A tyrosine on one of the target's helices, joined by a valine and a leucine a turn further along, formed the most distinctive feature of this site, with several arginines lying around it. The target was a YkgJ family cysteine cluster protein from a Candidatus Bathyarchaeota archaeon, possibly a single domain of it, and the binder was a 94-residue minibinder. Every structure and binding outcome here was predicted by computation, and none was measured.

Target sequence: MGSFTLTGFKFFYPENIKWTCKRCSNCCRDMEVRSRHILLLPGEASRIAKISNMPKNKFSRKSEEGLYRYEILKVEGNCLFLMGHRCSIYDHRPLVCQFYPFTLESNGEALIISLGDPDCPGIGSGPKLMGGYFKVLASAALRFLRD

Starting binder: NRALTRAELNRLLAAGEPVPAEAIAEVFMPAGRSQEEVADAVVEVLENNPGIEADTLRELADRYEARLARDGEETPLGRPIVNNLRLRARRAEQ

A model of the two together, with the target as the first chain:
């Protein structure tokens, strides 16, 4: 694994991963081998309510997992905002969707970026993801890690 | 008329000087720079300058996205950078 330090946080990330989005919409739906859970921070839920013109309880349910407070509802295993093969709120995607197919977890001493969905069809295709790719993702996440 | 260096940009932003989004964009996407150099520049500027105005961040995101699309080069950093800028713009409005 590679590593970097950003604003006092140590991050580890997977090396030698090729990935590009194939626009398959697997990040927005349950699959036979796993359920997708799109968790929202309070600010994310508020933003989505504004841009969708919907109250939070029409697109999400409460979920108490760490810093997350909501989970987007599904229709027949699909994210509510999946329209055909496109996300209708793409420009406002939650952080967990921006990280897909990767996840971010803490082990108490460092932050670990891992390949959370190795079955994403984009894995193995496209350019090799270098440390800079993960550093930009980590920078986006730090907004919520530095209290 | 030359592009700002990263150091010059950081000094201007830290001093509270107005810096147009176009000038910041030239630091983020300089000719001949590797993807790693671009990532370092973007992350350094954003992490060191939390006070960049929301309108500036949104314009920067739009310029970056348009430049990437226009130049026809598909890089893995493009979407994460645009997403990061837009996230920060939304936070700055609060």
């Amino acid at each position: 694994m590679g590593s970097f330090t950003l604003t006092g946080f140590k991050f580890f990330y997977p090396e030698n991963i090729k990935w590009t989005c194939k626009r398959c919409s697997n990040c927005c739906r349950d699959m036979e081998v796993r359920s997708r859970h799109i968790l929202l921070l309070p600010g994310e839920a508020s933003r989505i309510a504004k841009i969708s013109n919907m109250p939070k309880n029409k697109f999400s349910r409460k979920s108490e997992e760490g810093l997350y407070r909501y989970e987007i509802l599904k229709v027949e295993g699909n994210c509510l905002f999946l329209m055909g093969h496109r996300c209708s709120i793409y420009d406002h995607r939650p952080l967990v969707c921006q990280f897909y197919p990767f996840t971010l977890e803490s082990n108490g001493e460092a932050l670990i970026i891992s390949l959370g969905d190795p079955d994403c069809p984009g894995i193995g295709s496209g350019p090799k993801l270098m440390g800079g790719y993960f550093k930009v993702l980590a920078s986006a996440a730090l907004r919520f890690l530095r209290d | 008329n030359r592009a700002l260096t990263r150091a010059e940009l950081n000094r201007l932003l830290a001093a509270g000087e107005p810096v147009p989004a176009e000038a910041i964009a030239e630091v983020f996407m300089p000719a001949g720079r590797s993807q790693e150099e671009v990532a370092d520049a973007v992350v350094e500027v954003l992490e060191n300058n939390p006070g960049i105005e929301a309108d500036t961040l949104r314009e920067l995101a739009d310029r970056y996205e348009a430049r990437l699309a226009r130049d026809g080069e598909e890089t893995p950093l493009g979407r994460p950078i645009v997403n990061n800028l837009r996230l920060r713009a939304r936070r700055a409005e609060q």

The starting design met the target through two of its helices. Helix 3 lay along target residues Met130 to Ser139, while helix 5 ran across that tyrosine, Tyr133, and its neighbour Val136 toward target Arg47 and Arg143. Each candidate carried one or two replacements in the binder and was compared with the baseline, the best design up to that point.

## Candidate 1: Pro18→Val

Pro18 sat in a binder loop and had no lasting contact with the target. Pro18→Val greatly weakened predicted binding, and the starting design remained the baseline. Valine made no steady contact either, so the interface offered no explanation. Losing proline's rigidity may have affected the binder's own shape.

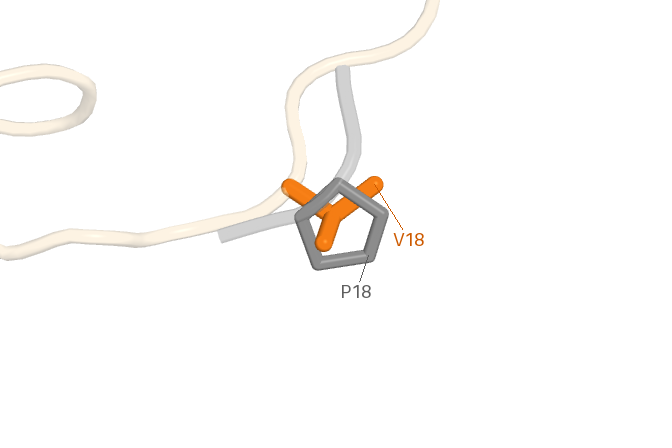
Pro18→Val, with no target residue near enough to draw; close-ups show the old side chain in gray, the new one in orange and target residues in blue. In every panel, a dashed line is a polar contact in that particular model; the text follows the consensus of the predictions, so the two can differ.

## Candidate 2: Ile81→Phe

Ile81, in helix 5, rested against target Val136. Introduced into the baseline, Ile81→Phe produced a large loss in predicted binding and was dropped. The binder could no longer be placed reliably on the target. A rigid aromatic ring was probably too bulky for the space that isoleucine had filled.

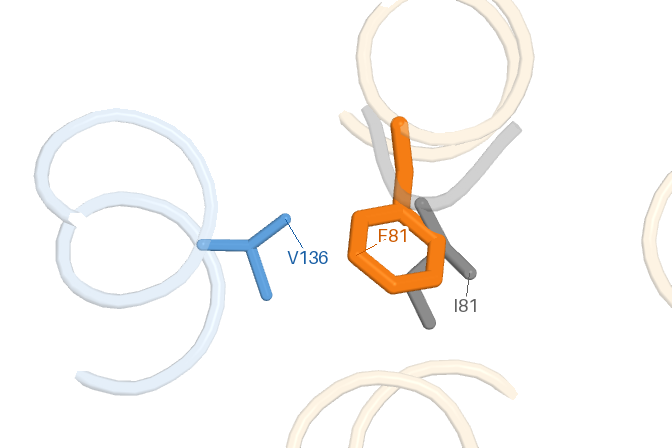
Ile81→Phe laid onto the earlier design's pose, beside target Val136.

## Candidate 3: Glu36→Leu/Arg90→Asp

Glu36, in helix 3, lay against target Met130 and hydrogen-bonded to the backbone of Gly132. Arg90, in helix 5, touched target His92 and the similarly charged Arg47, and bonded to the backbone of Asp91. The predicted binding outlook for the pair was strongly negative, and neither was kept.

No dependable pose emerged. Leucine could not supply the side-chain hydrogen bond of Glu36, and aspartate may have sat badly near target Asp91, but the two effects could not be separated.

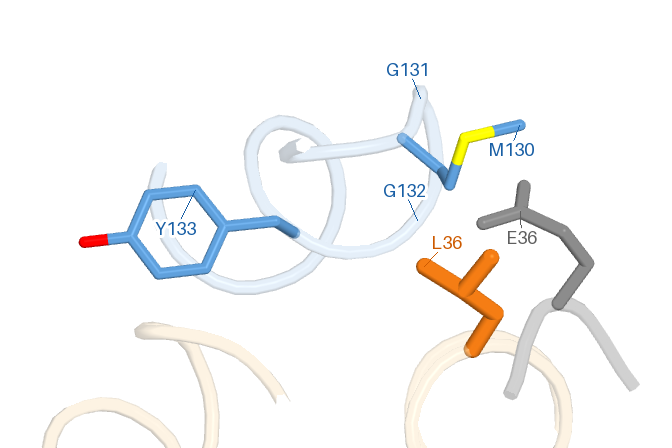
Glu36→Leu laid onto the earlier design's pose, with target Met130, Gly131, Gly132 and Tyr133.

## Candidate 4: Glu47→Leu/Arg79→Ile

Glu47, in helix 3, touched target Thr7 and hydrogen-bonded to Ser139, while Arg79, in helix 5, leaned on target Tyr90. Following both replacements, the modelled complex showed severely impaired binding, and the baseline stood. The binder's position became uncertain. Two long, charged side chains had given way to nonpolar ones, and either change could have been responsible.

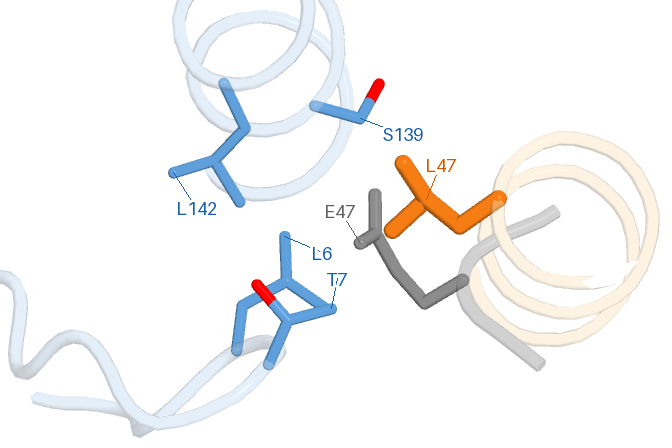
Glu47→Leu, with target Leu6, Thr7, Ser139 and Leu142.

## Candidate 5: Glu74→Asp/Asn83→Glu

Glu74, in a binder loop, only grazed target Thr20, and Asn83, in helix 5, rested on target Gln98. Together the replacements sharply weakened predicted binding and were discarded.

Asp74 had no steady contact, while Glu83 formed a salt bridge with target Arg93. That attractive-looking ion pair was not enough to carry the candidate, and the contacts did not reveal which replacement caused the loss.

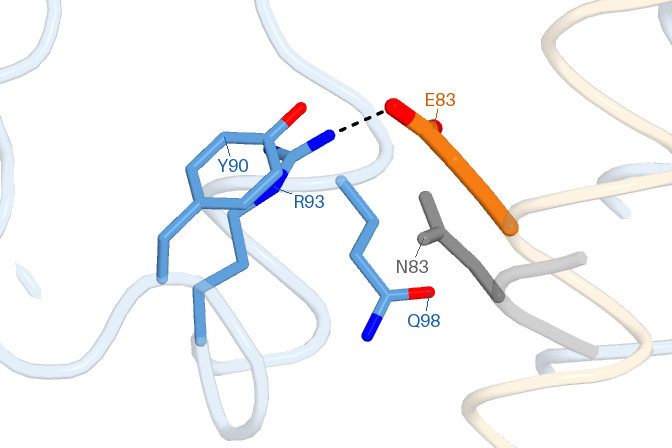
Asn83→Glu, with target Tyr90, Arg93 and Gln98.

## Candidate 6: Glu47→Gln

This replacement kept the length of the side chain that reached target Thr7 and Ser139 but removed its charge. In the baseline, Glu47→Gln produced a steep loss in predicted binding and was set aside. No credible pose was found. Glutamine can still form hydrogen bonds, so the starting design may have depended on the carboxylate, although the cause could not be seen directly.

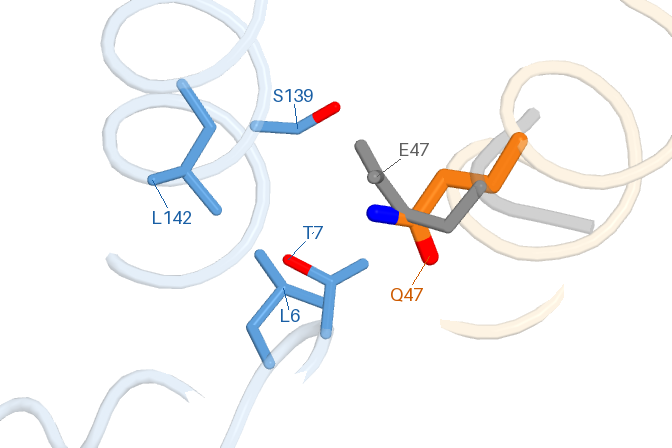
Glu47→Gln, with target Leu6, Thr7, Ser139 and Leu142.

## Candidate 7: Arg90→Asn

Binder Arg90 held its positive charge close to target Arg47 while contacting Asp91 and His92. The predicted binding outlook for Arg90→Asn was positive, and this candidate became the baseline.

Asn90 touched target Arg47 and hydrogen-bonded to both it and His92. Elsewhere, binder Asn83 gained a hydrogen bond to target Arg93 and binder Arg86 a salt bridge with target Asp91, although binder Arg58 now approached target Arg47. A short, neutral amide probably relieved repulsion at position 90 while keeping the ability to make polar contacts.

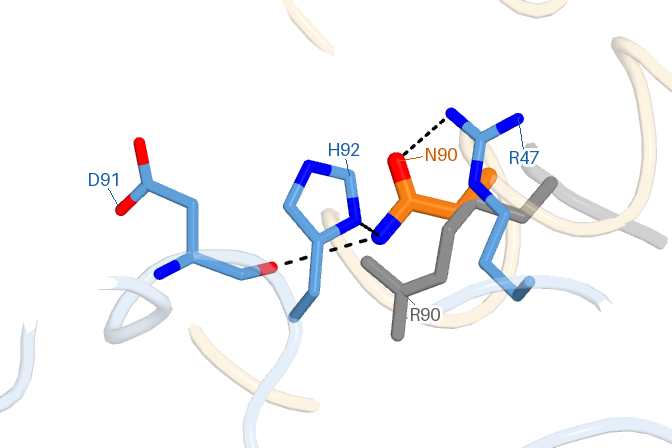
Arg90→Asn, with target Arg47, Asp91 and His92.

## Candidate 8: Pro80→Leu

Pro80 lay within helix 5 and, in the new baseline, touched target Tyr133 and Val136. Following Pro80→Leu, the complex showed improved predicted binding, and the replacement was carried forward with Asn90.

Leu80 kept those contacts and also reached target Leu137. Binder Pro76 settled against target Trp19 and Thr20, and binder Glu36 against target Met130. Binder Arg58 moved away from target Arg47, while binder Arg79 and Ile81 lost their contacts with target Tyr90 and Val136, respectively. Leucine likely filled the hydrophobic patch more fully, and it may also have steadied the helix by supplying the backbone NH that proline lacks.

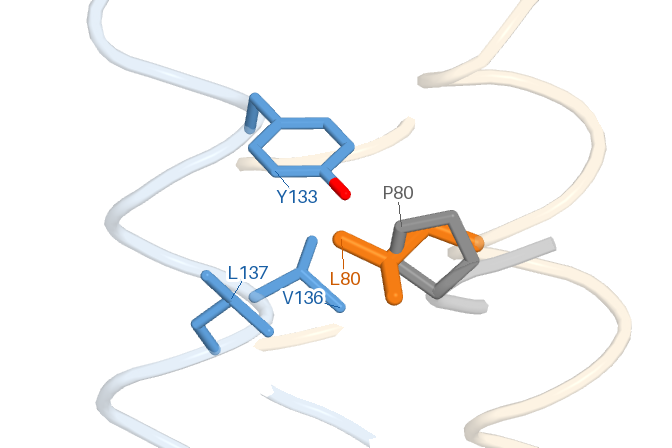
Pro80→Leu, with target Tyr133, Val136 and Leu137.

## Candidate 9: Leu77→Phe/Leu80→Val

Both leucines of helix 5 lay on target Tyr133, with Leu80 also covering Val136 and Leu137. The double replacement weakened predicted binding, so the leucines stayed.

Phe77 touched target Gly132 as well as Tyr133, and Val80 kept the partners of Leu80. Some neighbouring contacts formed, but binder Glu47 and Asn83 lost their hydrogen bonds to target Ser139 and Tyr90, respectively. The larger ring may have shifted the binder, or valine may have suited the helix less well; neither was tested alone.

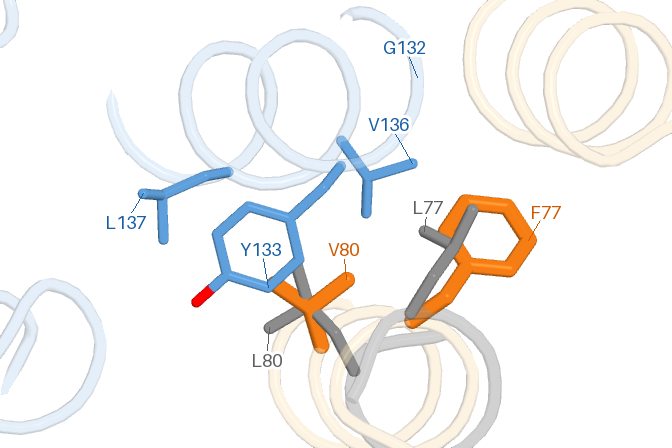
Leu77→Phe/Leu80→Val, with target Gly132, Tyr133, Val136 and Leu137.

## Candidate 10: Glu47→Asn

By now binder Glu47 formed salt bridges with target Arg143 and Arg146, in addition to contacting Thr7 and Ser139. Introduced into this baseline, Glu47→Asn produced essentially no net change in predicted binding and was not adopted.

Asn47 still touched target Thr7 and hydrogen-bonded to Arg143. A negative charge was therefore dispensable here, despite the earlier result with glutamine. Either the shorter amide fitted better, or the improved helix 5 had made the design more tolerant.

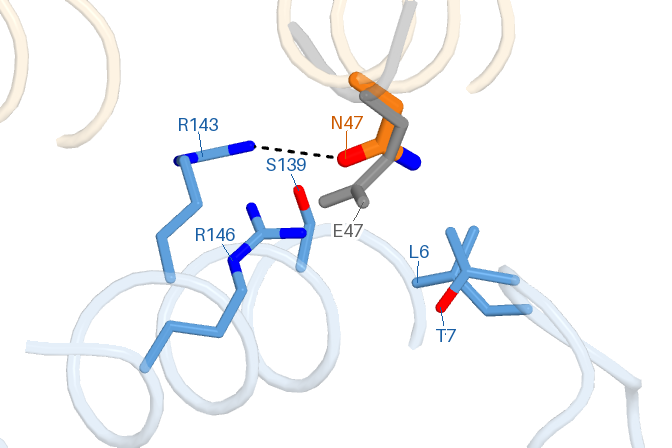
Glu47→Asn, with target Leu6, Thr7, Ser139, Arg143 and Arg146.

## Candidate 11: Asn84→Asp

Asn84, in helix 5, rested on target Val136. The predicted binding outlook for Asn84→Asp was roughly neutral, and asparagine was retained. Asp84 made the same contact. Binder Leu87 reached target Arg93, and binder Arg88 traded contact with target Arg143 for a hydrogen bond to Ser139. The similar shapes of the two side chains probably mattered more than their charge.

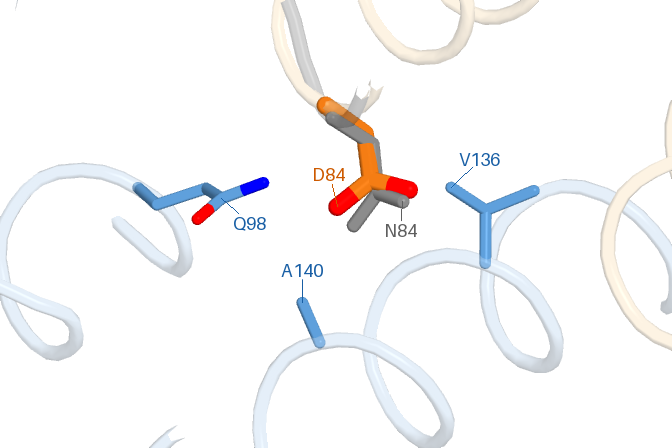
Asn84→Asp, with target Gln98, Val136 and Ala140.

## Candidate 12: Leu80→Tyr

Leu80 occupied the patch formed by target Tyr133, Val136 and Leu137. Following Leu80→Tyr, predicted binding was badly impaired, and the baseline kept its leucine. The prediction gave no trustworthy placement for the binder. A long ring with a polar hydroxyl probably overfilled a space suited to a medium-sized aliphatic side chain.

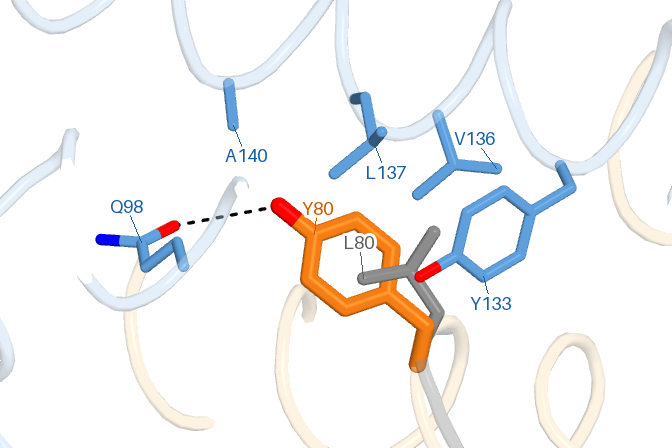
Leu80→Tyr, with target Gln98, Tyr133, Val136, Leu137 and Ala140.

## Candidate 13: Asn83→Asp

In this baseline, binder Asn83 hydrogen-bonded to target Tyr90. Asn83→Asp left predicted binding about as it was, and the baseline did not change. Asp83 preserved that bond and added a salt bridge with target Arg93. The cost of stripping water from the charged groups may have offset their attraction.

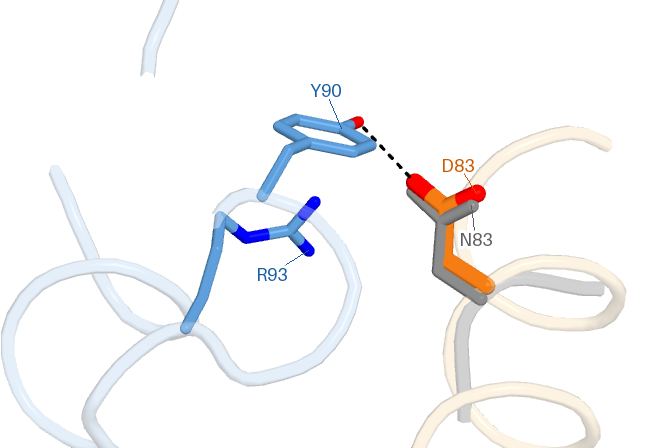
Asn83→Asp, with target Tyr90 and Arg93.

## Candidate 14: Pro18→Val

The first replacement was repeated, with loop residue Pro18 still making no steady target contact. Introduced into the current baseline, it produced no appreciable change in predicted binding and was not kept. Val18 again stayed clear of the target. The contrast with the first candidate suggested that the starting design had been more easily unsettled, though the contacts could not confirm this.

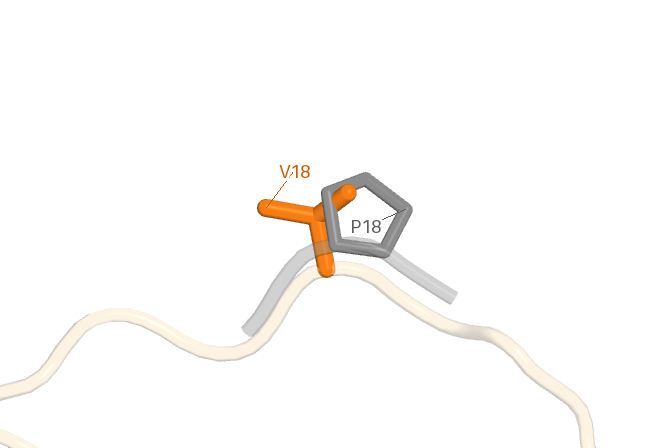
Pro18→Val, with no target residue close enough to be drawn.

## Candidate 15: Phe28→Leu/Asn83→Asp

Phe28, in helix 2, had no steady contact with the target, while Asn83 bonded to target Tyr90. The predicted binding outlook for the pair was positive, and both entered the baseline.

Leu28 also stayed off the interface. Asp83 kept the hydrogen bond, formed the salt bridge with target Arg93 and lay against both residues, and binder Leu87 gained contact with Arg93 too. Because Asp83 alone had been neutral, the gain seemed to require Leu28, perhaps through packing within the binder. Whether Leu28 would have sufficed alone was not tested.

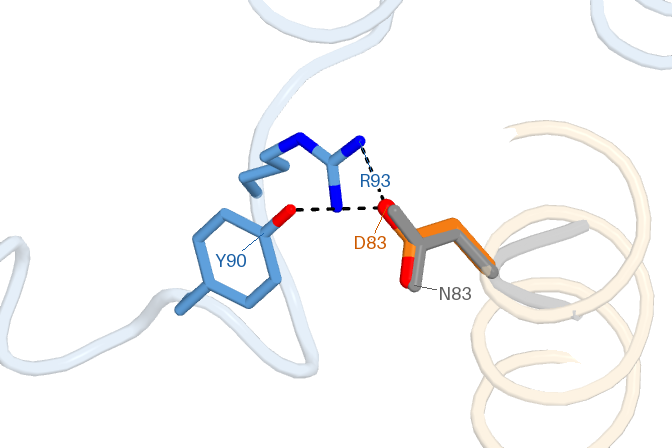
Asn83→Asp, with target Tyr90 and Arg93.

## The final design and the target's preferences

Candidate 15 was the best design overall. It carried Phe28→Leu/Pro80→Leu/Asn83→Asp/Arg90→Asn, had a confidently modelled interface and was predicted to bind far better than the starting design.

Final binder: NRALTRAELNRLLAAGEPVPAEAIAEVLMPAGRSQEEVADAVVEVLENNPGIEADTLRELADRYEARLARDGEETPLGRLIVDNLRLRANRAEQ

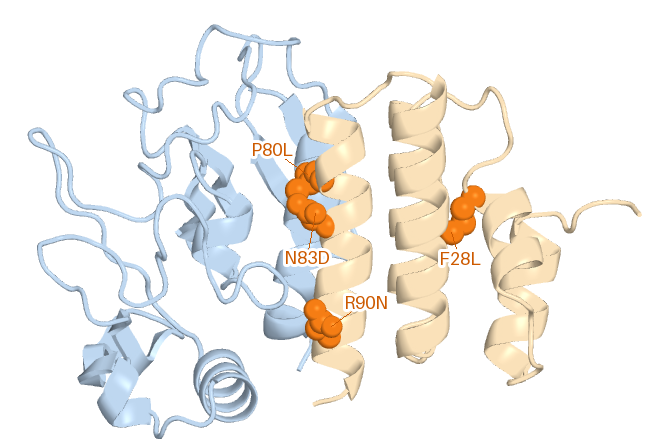
The whole final complex, with the target in pale blue, the binder in pale orange and side chains that differ from the start as orange spheres.

The predictions favored an aliphatic centre on helix 5, with Leu80 over target Tyr133, Val136 and Leu137, and Leu77 beside it on Tyr133. Aromatic replacements at binder positions 80 and 81 fared very poorly, and the pairing of Phe77 with Val80 also lost ground.

Around that centre, they favored short polar side chains. Binder position 90 did better with neutral asparagine than with arginine near target Arg47, and ended up against target His92 and the backbone of Asp91. Positions 83 and 84 accepted either asparagine or aspartate, with Asp83 facing target Tyr90 and Arg93. An added salt bridge did not by itself improve predicted binding.

On helix 3, the final model retained Glu36 at target Met130 and Gly132, Asp40 at Lys135, Val43 against Leu6, Val136 and Ser139, and Glu47 at Ser139 and Arg146. Asp40 and Val43 were never varied, and leucine at 36 or 47 appeared only in pairs that fared badly. The predictions favored keeping this face intact, with glutamate the safest choice at 47 and asparagine tolerated once helix 5 had improved.